Target, a MoaD/ThiS family protein from Candidatus Verstraetearchaeota: MKVRVKYMAVLRGLSKDPEKDVDFNGSTLAELVDFLRGAEAEPLKSRMFGEGDKMRPDIVVFINDSDSMLTGGMASPLKEGDEIVFLPSVHGG

Starting binder, a nanobody (VHH): QVQLQESGGGLVQAGGSLRLSCAASGSTLTDYMTTWYRQAPGKQREWVATMITEEELAYASSVEGRFTLSRDNAKNTVYLQMNSLKPEDTAVYYCNLRDIYVMYWGQGTQVTVSS

Predicted complex (target, then binder):
């Protein structure tokens, strides 16, 4: 499945390619995040992922401008051509 | 008790401008990220723009280049300057303060863009 991934705010500056098409084997936000955990490099990886290789709780995700918390959280379904925005909070510790 | 009050909504012709305000009481805006959402009738509430810090701003693709966030710390208020308004921008606009623990909502302000 191919989706558009955008890293914004401080994540943008930590990424070599902050807006890109990602082709991954899966259909949910969790599966996309698992793919990105393996594919992305430092320093972005350390800012996005914390203990236990989980995405940090201060990362907010929008799927086609819908807050992922409203579409099913990590279980949110994705469709071909979806736009996925990753956005850090200021209170990330 | 954190409270949010949106203002500045109204009726405007396409191509016009409005400035929305979100005034907070009971807490300092700089402790949270401030997000504007909007909801049109029959649609899901959608993200518009977020201020993480005064220097870390993010916009939904549908509004980027037309909408601008700013903040007045002395007034504890975030602004959304909306330019080049389109009928598709018609919605109730909500201010949201959030961190990883809590989320606060305003009651919303109506923006109506006539063609």
């Amino acid at each position: 499945m191919k989706v558009r991934v955008k890293y914004m705010a401080v994540l943008r500056g930590l990424s070599k390619d902050p807006e890109k098409d990602v082709d991954f084997n899966g259909s949910t936000l969790a599966e996309l995040v698992d793919f990105l955990r393996g594919a992305e490099a430092e320093p972005l990886k350390s800012r996005m992922f914390g203990e236990g290789d989980k995405m940090r709780p201060d990362i907010v995700v929008f799927i086609n401008d819908s807050d992922s918390m409203l579409t099913g959280g990590m279980a949110s379904p994705l469709k071909e051509g979806d736009e996925i925005v990753f956005l850090p909070s200021v209170h990330g510790g | 008790q954190v409270q949010l009050q949106e203002s500045g909504g109204g009726l405007v012709q396409a191509g016009g401008s409005l400035r929305l305000s979100c005034a907070a009481s009971g807490s300092t805006l700089t402790d949270y990220m401030t997000t504007w959402y909007r909801q049109a009738p029959g649609k899901q509430r959608e993200w518009v723009a977020t201020m993480i810090t005064e220097e870390e701003l993010a916009y939904a693709s549908s509004v980027e280049g037309r909408f601008t966030l700013s903040r007045d710390n002395a007034k504890n208020t975030v602004y959304l300057q909306m330019n080049s308004l389109k009928p598709e921008d018609t919605a109730v606009y909500y201010c949201n303060l959030r961190d990883i623990y809590v989320m606060y909502w305003g009651q919303g302000t109506q923006v109506t863009v006539s063609s």

The site comprised target strand residues Val60, Phe62, Val85, Leu87 and Pro88, helical Met69 and Leu70, and loops bearing Met8, Ala9, Pro57, Asp58, Asp65 to Asp67 and the C-terminal tail from Ser89. The starting binder met it with all three CDRs and with framework residues, including Tyr37 and Trp47. Numbering is sequential along each chain, with no antibody scheme, and residues belong to the binder unless assigned to the target. All structures were models, and every binding outcome was predicted from them rather than measured.

Variant 1 combined p.Glu54Gly+p.Glu56Asp in CDR2, where Glu54 had no steady contact and Glu56 lay against target Ala9. The prediction was an improvement on the starting design, and the variant became the incumbent, the design on which subsequent changes were made. Asp56 still met Ala9 and Gly54 remained free, so the contacts did not explain the gain.

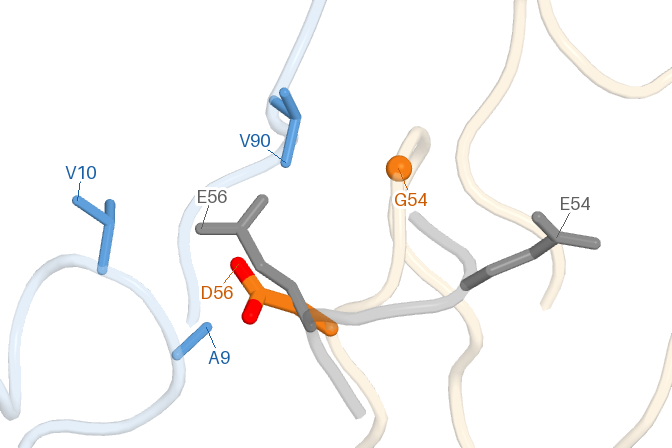
Close-up of p.Glu54Gly+p.Glu56Asp with target Ala9, Val10 and Val90, showing old side chains in gray, new ones in orange and target residues in blue. Throughout, dashed lines are the polar contacts of just the one model drawn; a bond that most other predictions lack is treated as absent in the text.

Variant 2 was p.Ile52Val+p.Met103Leu. Ile52 in CDR2 covered target Leu87 through Val90, and Met103 in CDR3 touched target Met69. The variant was predicted to keep about the same affinity and was not adopted. The shorter Val52 reached only target Val90, and Leu103 had no steady partner. A new hydrogen bond from Ser61 to target Glu83 may have offset these losses.

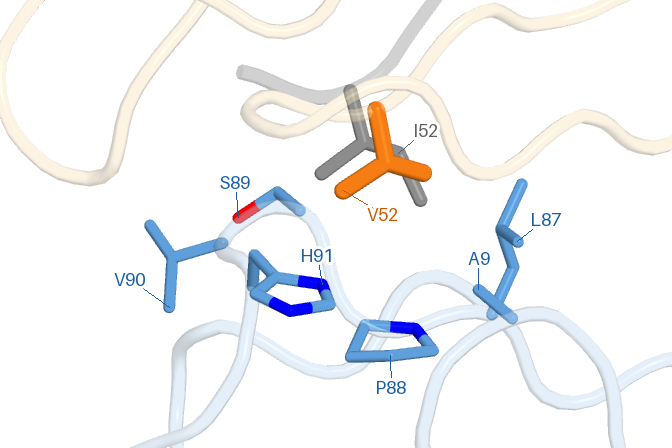
Position 52 in p.Ile52Val, with target Ala9 and Leu87 through His91.

Variant 3, p.Arg98Tyr, replaced a CDR3 residue that rested on target Val60 and formed a salt bridge with target Asp67. It left the binder far weaker in prediction and was discarded. No reliable complex emerged. Tyrosine lacks both the charge and the flexibility of arginine, so loss of the ion pair was a plausible cause.

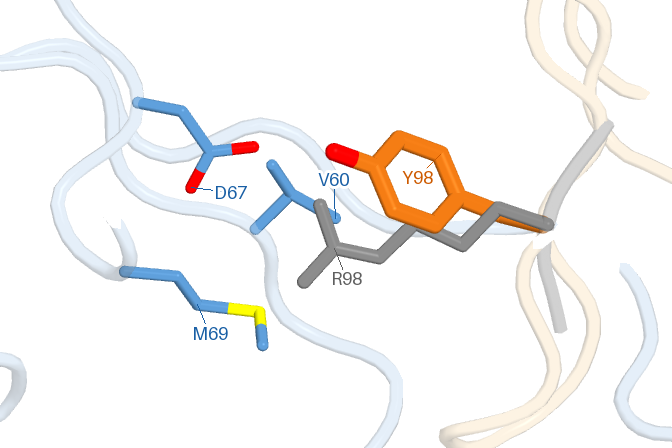
The p.Arg98Tyr variant laid onto the earlier pose, with target Val60, Asp67 and Met69.

Variant 4 introduced p.Asp99Glu+p.Met103Phe into CDR3, where Asp99 grazed target His91 and Met103 contacted target Met69. Swapping these in gave a binder of comparable predicted strength, and the incumbent stayed. Glu99 had no steady contact, Phe103 preserved the Met69 contact, and Glu46 now lay against target Asp65. One hydrophobic side chain had apparently substituted for another at position 103.

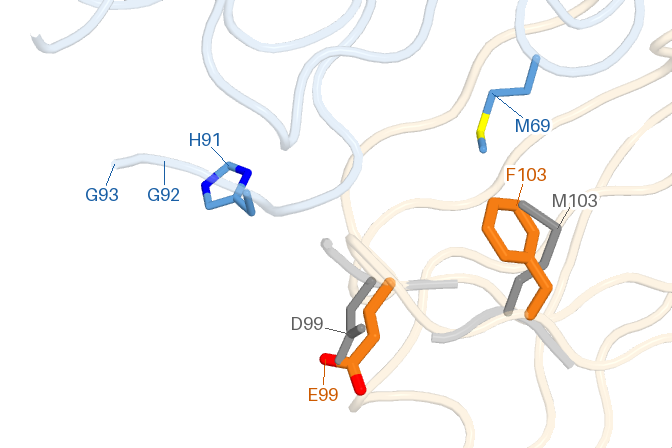
The changes p.Asp99Glu+p.Met103Phe, with target Met69, His91, Gly92 and Gly93.

Variant 5, p.Ile100Gly, removed a CDR3 side chain that sat against target Pro57 and Asp58. Relative to the incumbent, it weakened the predicted association and was dropped. Gly100 only brushed target Ser89, which Ile52 no longer contacted. Tyr101 picked up target Pro57, but in this pose that seemingly did not replace the isoleucine's packing.

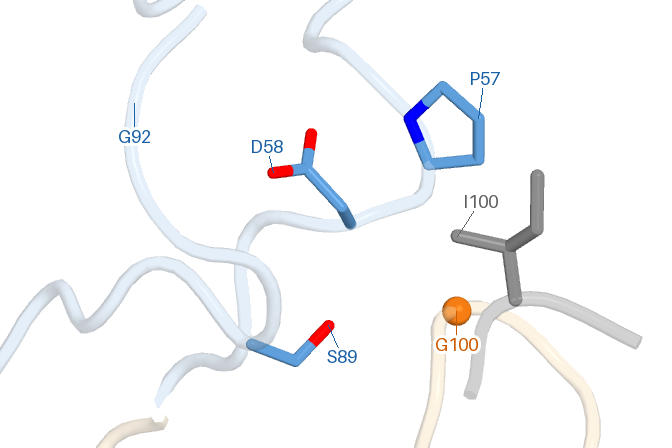
Position 100 in p.Ile100Gly, with target Pro57, Asp58, Ser89 and Gly92.

Variant 6 paired p.Tyr59Phe+p.Met103Gln. Tyr59 in CDR2 lay at the fringe of target Met8, and Met103 still met target Met69. Predicted binding improved, and both changes were carried forward. Phe59 remained marginal, Gln103 made no steady contact, and Glu46 settled against target Asp65. These contacts offered no clear explanation, although they suggested that packing at position 103 was dispensable.

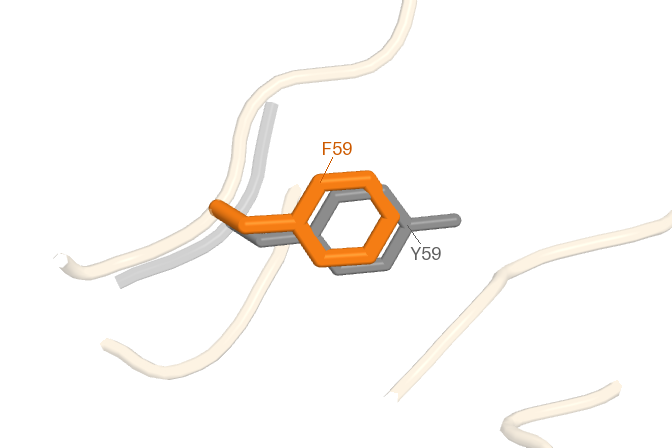
Position 59 in p.Tyr59Phe, with no target residue close enough to be drawn.

Variant 7 was p.Leu29Met+p.Gly54Glu+p.Asp56Glu. Leu29 in CDR1 had no steady partner, Gly54 skimmed target His91, and Asp56 now hydrogen-bonded to His91 while touching target Ala9. The computed result was a regression from the incumbent, which was retained. Met29 and Glu54 made no steady contact, and Glu56 lost the hydrogen bond and only grazed target Ala9 and Val10. Met33, Trp47 and Ile52 also lost packing, while Asp99 gained target His91. Together with variant 1, this suggested that the smaller pair at 54 and 56 fitted better, without separating their contributions.

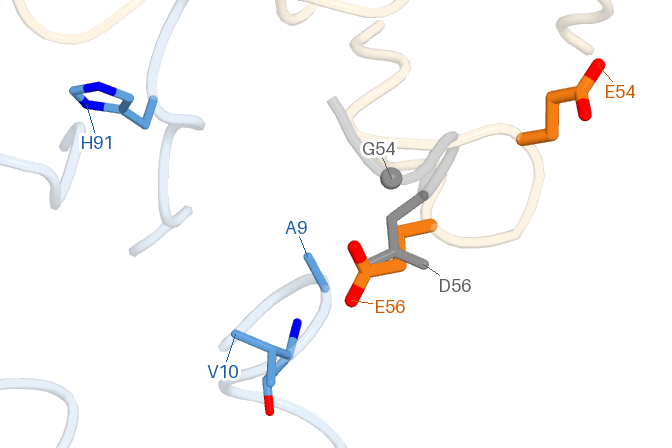
The changes p.Gly54Glu+p.Asp56Glu, with target Ala9, Val10 and His91.

Variant 8 made p.Thr53Asp+p.Ala58Leu in CDR2. Thr53 lightly touched target Ser89 to His91, and Ala58 abutted target Leu87. The variant was predicted to lose much of its affinity and was rejected. It could not be placed reliably on the target, and neither the added charge nor the added bulk could be singled out from this result.

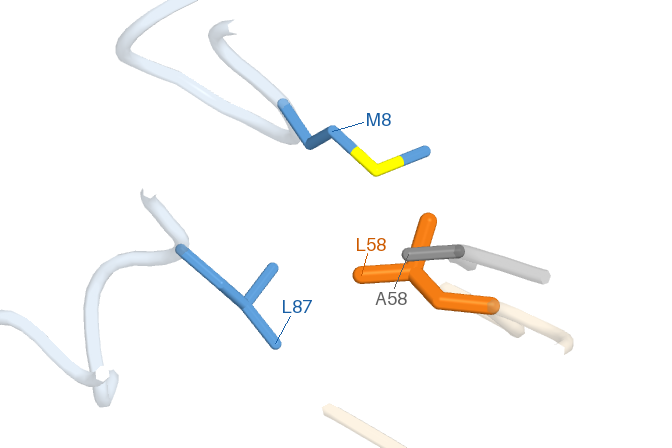
Position 58 in p.Ala58Leu, with target Met8 and Leu87.

Variant 9 was p.Ile52Gly+p.Thr53Asp+p.Asp56Gly. Ile52 contacted target Leu87, Ser89 and Val90, Thr53 skirted the same tail, and Asp56 engaged target Ala9 and His91. These changes left a far weaker binder in the model and were not kept. The binding mode was uncertain. Removing two contacting side chains and making CDR2 more flexible might have loosened its hold on the tail.

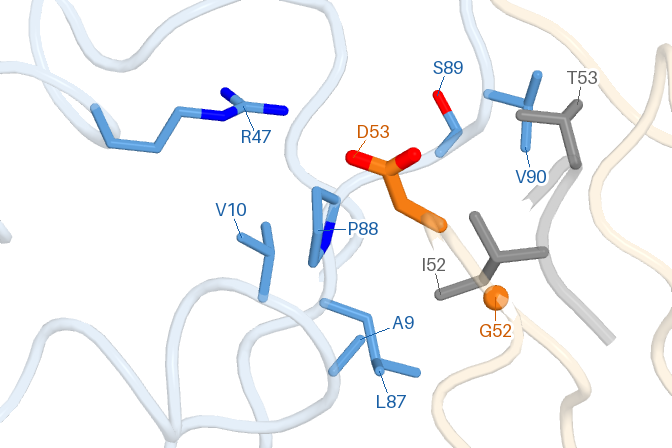
The changes p.Ile52Gly+p.Thr53Asp, with target Ala9, Val10, Arg47 and Leu87 through Val90.

Variant 10 made p.Ala58Leu alone, at the contact with target Leu87. Swapping in leucine was expected to weaken binding greatly, and the incumbent stood. Again no dependable complex was obtained. This change was sufficient to account for variant 8, perhaps because the incumbent's pose left too little room beside target Leu87.

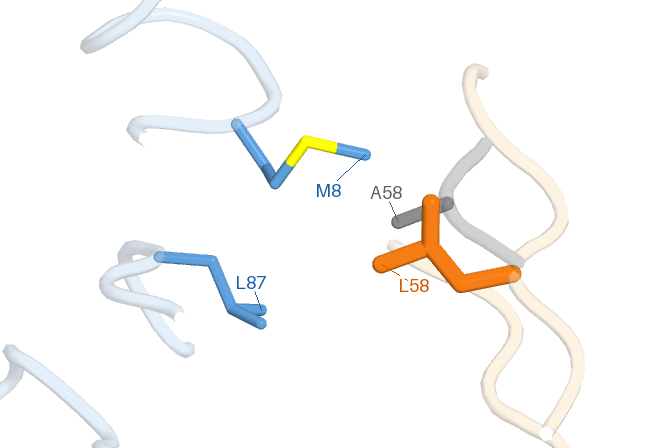
The single change p.Ala58Leu, with target Met8 and Leu87.

Variant 11 combined p.Ile52Asn+p.Ala58Leu+p.Ile100Gly. Ile52 lay along target Leu87, Ser89 and Val90, Ala58 against Leu87, and Ile100 against target Pro57 and Asp58. Relative to the incumbent, the predicted association strengthened, and all three changes were adopted.

The binder shifted on the target. Asn52 kept target Leu87 and Ser89 and hydrogen-bonded to the backbone of target Pro88. Leu58 reached target Met8 and Phe62, while Gly100 made only glancing contacts. Tyr37 left Phe62 to lie against target Asp67, Met69 and Leu70. Gln44 lost a hydrogen bond to target Ser66, but Glu46 escaped the like charge of target Asp65. Two changes that had been unfavorable alone thus belonged to a favorable combination, probably because the new pose accommodated them.

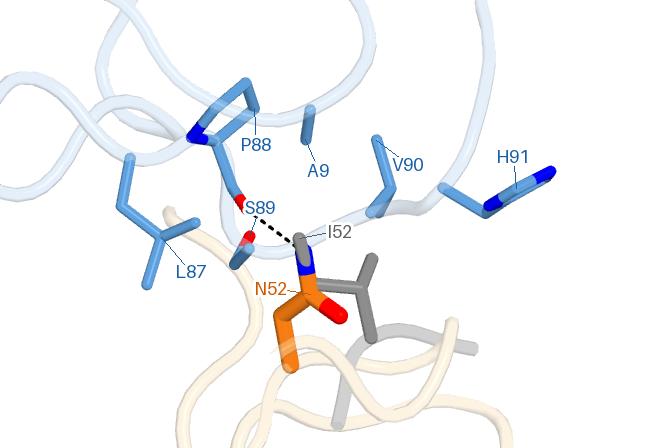
Position 52 in p.Ile52Asn, with target Ala9 and Leu87 through His91.

Variant 12, p.Arg98His, altered the arginine that still rested on target Val60 and paired with target Asp67. Predicted binding deteriorated, and Arg98 was retained. His98 scarcely reached Val60 and formed no salt bridge. Histidine is shorter and mostly neutral, so this result, like the tyrosine one, pointed to a need for a long, positively charged side chain.

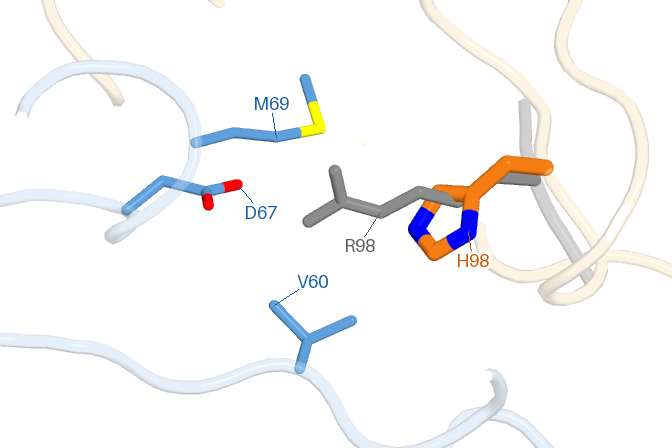
Position 98 in p.Arg98His, with target Val60, Asp67 and Met69.

Variant 13, p.Gly100Ile, restored isoleucine where glycine only brushed target Pro57, Asp58 and Ser89. The prediction was a large regression, and Gly100 stayed. Ile100 regained Pro57 and Asp58, but Tyr101 lost Pro57, and Tyr37 lost its packing on target Asp67 and Met69. The side chain that helped in the earlier pose presumably obstructed close seating in the shifted one.

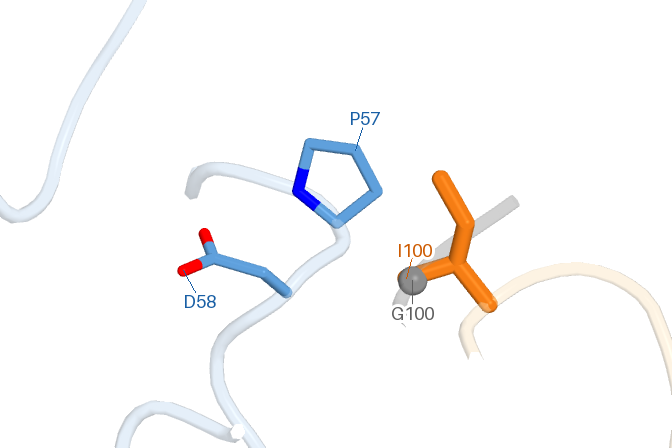
Position 100 in p.Gly100Ile, with target Pro57 and Asp58.

Variant 14 was p.Thr53Asp. In the shifted pose, Thr53 touched target Val90 and hydrogen-bonded to the backbone of target Ser89 and His91. The variant was predicted to gain affinity and became the incumbent. Asp53 lay along all three residues and hydrogen-bonded to His91 and the Val90 backbone, while Met33 and Asn52 released Ser89. A short carboxylate appeared to suit the tail's hydrogen-bond donors. Its earlier appearances had been confounded by other changes and a different starting pose.

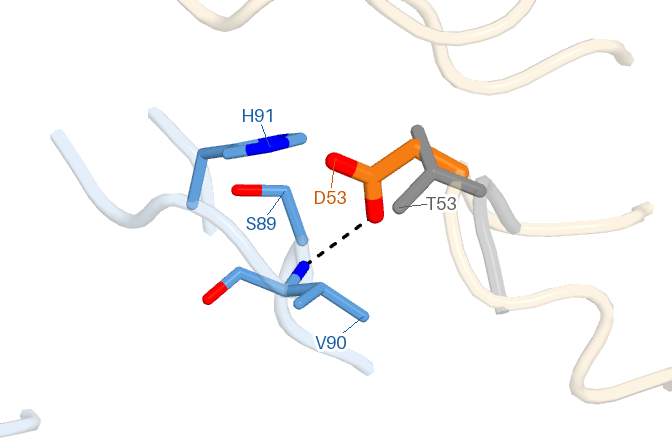
Position 53 in p.Thr53Asp, with target Ser89, Val90 and His91.

Variant 15, p.Thr30Ile, changed a CDR1 residue in marginal contact with target His91. It left the binder about equally strong in prediction and was not carried forward. Ile30 found no steady partner, consistent with a position outside the main interface.

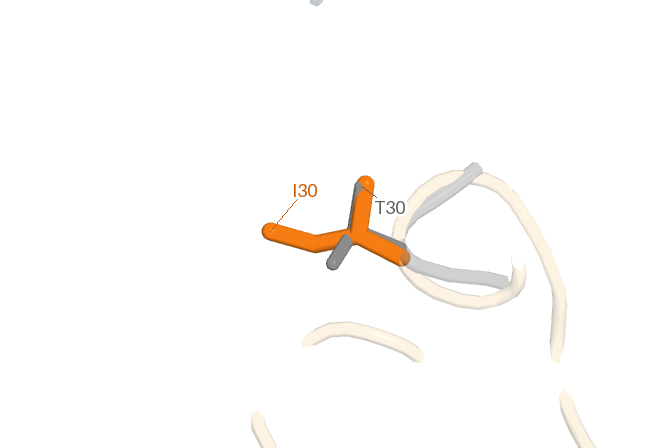
Position 30 in p.Thr30Ile, with no target residue near enough to be drawn.

Variant 16, p.Leu58Trp, enlarged the side chain nestled among target Met8, Phe62 and Val85. Swapping in tryptophan gave a far weaker predicted binder, so Leu58 remained. Trp58 kept Met8 but exchanged the other partners for target Ala9 and Leu87. Met33 regained target Ser89, whereas Tyr37, Trp47 and Thr50 lost target Met69, Asp67 and Phe62, respectively. The indole was probably too large for this hydrophobic patch and displaced neighboring contacts.

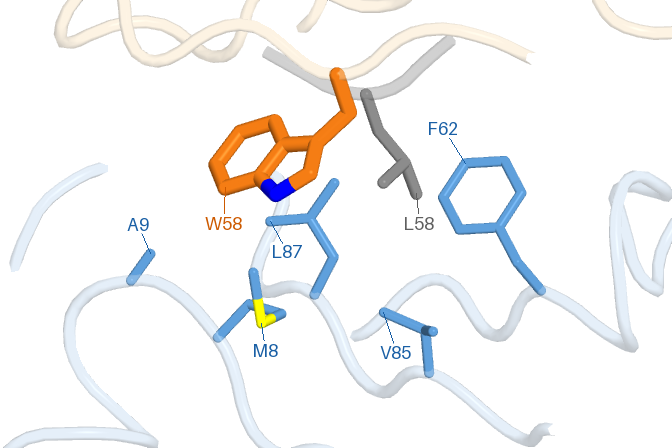
Position 58 in p.Leu58Trp, with target Met8, Ala9, Phe62, Val85 and Leu87.

Variant 17 was p.Asp53Glu+p.Gly54His. Asp53 held target Ser89 to His91, and Gly54 grazed target Val90. Relative to the incumbent, the predicted association weakened greatly, and the variant was rejected. Glu53 hydrogen-bonded to Ser89 and the Val90 backbone but lost His91, whose hydrogen-bonding partner became the Asp31 backbone. His54 leaned on Val90, and Tyr37 lost its packing on target Asp67. The larger pair may have repositioned the tail, although neither change was isolated.

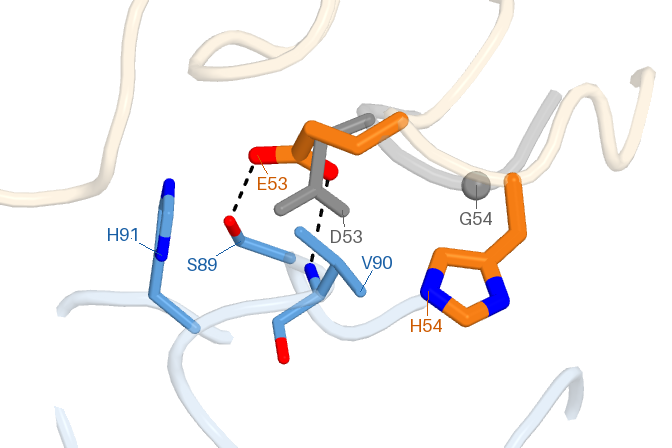
The changes p.Asp53Glu+p.Gly54His, with target Ser89, Val90 and His91.

The best design overall was variant 14, which had a confidently modeled interface and was predicted to bind far better than the start. It carried p.Ile52Asn+p.Thr53Asp+p.Glu54Gly+p.Glu56Asp+p.Ala58Leu+p.Tyr59Phe+p.Ile100Gly+p.Met103Gln.

Final binder: QVQLQESGGGLVQAGGSLRLSCAASGSTLTDYMTTWYRQAPGKQREWVATMNDGEDLLFASSVEGRFTLSRDNAKNTVYLQMNSLKPEDTAVYYCNLRDGYVQYWGQGTQVTVSS

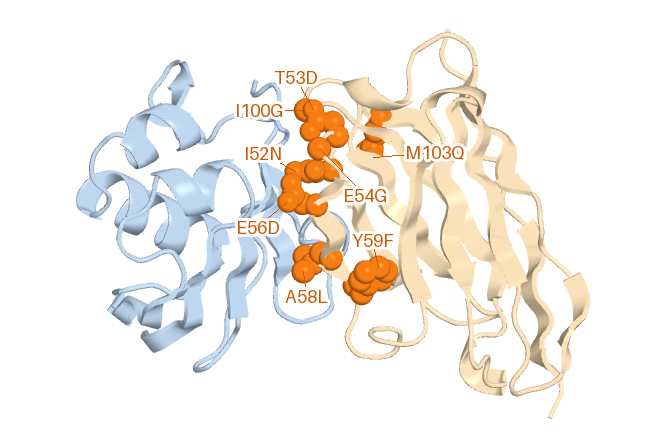
The whole final complex, with the target in pale blue, the binder in pale orange and side chains differing from the start as orange spheres.

The predictions favored a binder that covered the target's hydrophobic strands and satisfied the polar groups around them. Leu58 supplied a medium-sized aliphatic side chain for target Met8, Phe62 and Val85, supported by Trp47 and Thr50 on Phe62 and by Met33 on target Val60 and Leu87. Target Asp67 was best served by the long cation of Arg98, alongside Tyr37, which also covered target Met69 and Leu70. Near the tail, the favored design used short hydrogen-bonding residues, Asn52 and Asp53, followed by Gly54 and Asp56. Positions 30 and 103 appeared permissive.

The predictions disfavored aromatic replacements for Arg98, tryptophan at 58, joint enlargement of 53 and 54, and isoleucine at 100 in the shifted pose. Leu58 and Gly100 were favored only in combination with each other and Asn52, and neither was favorable when introduced alone.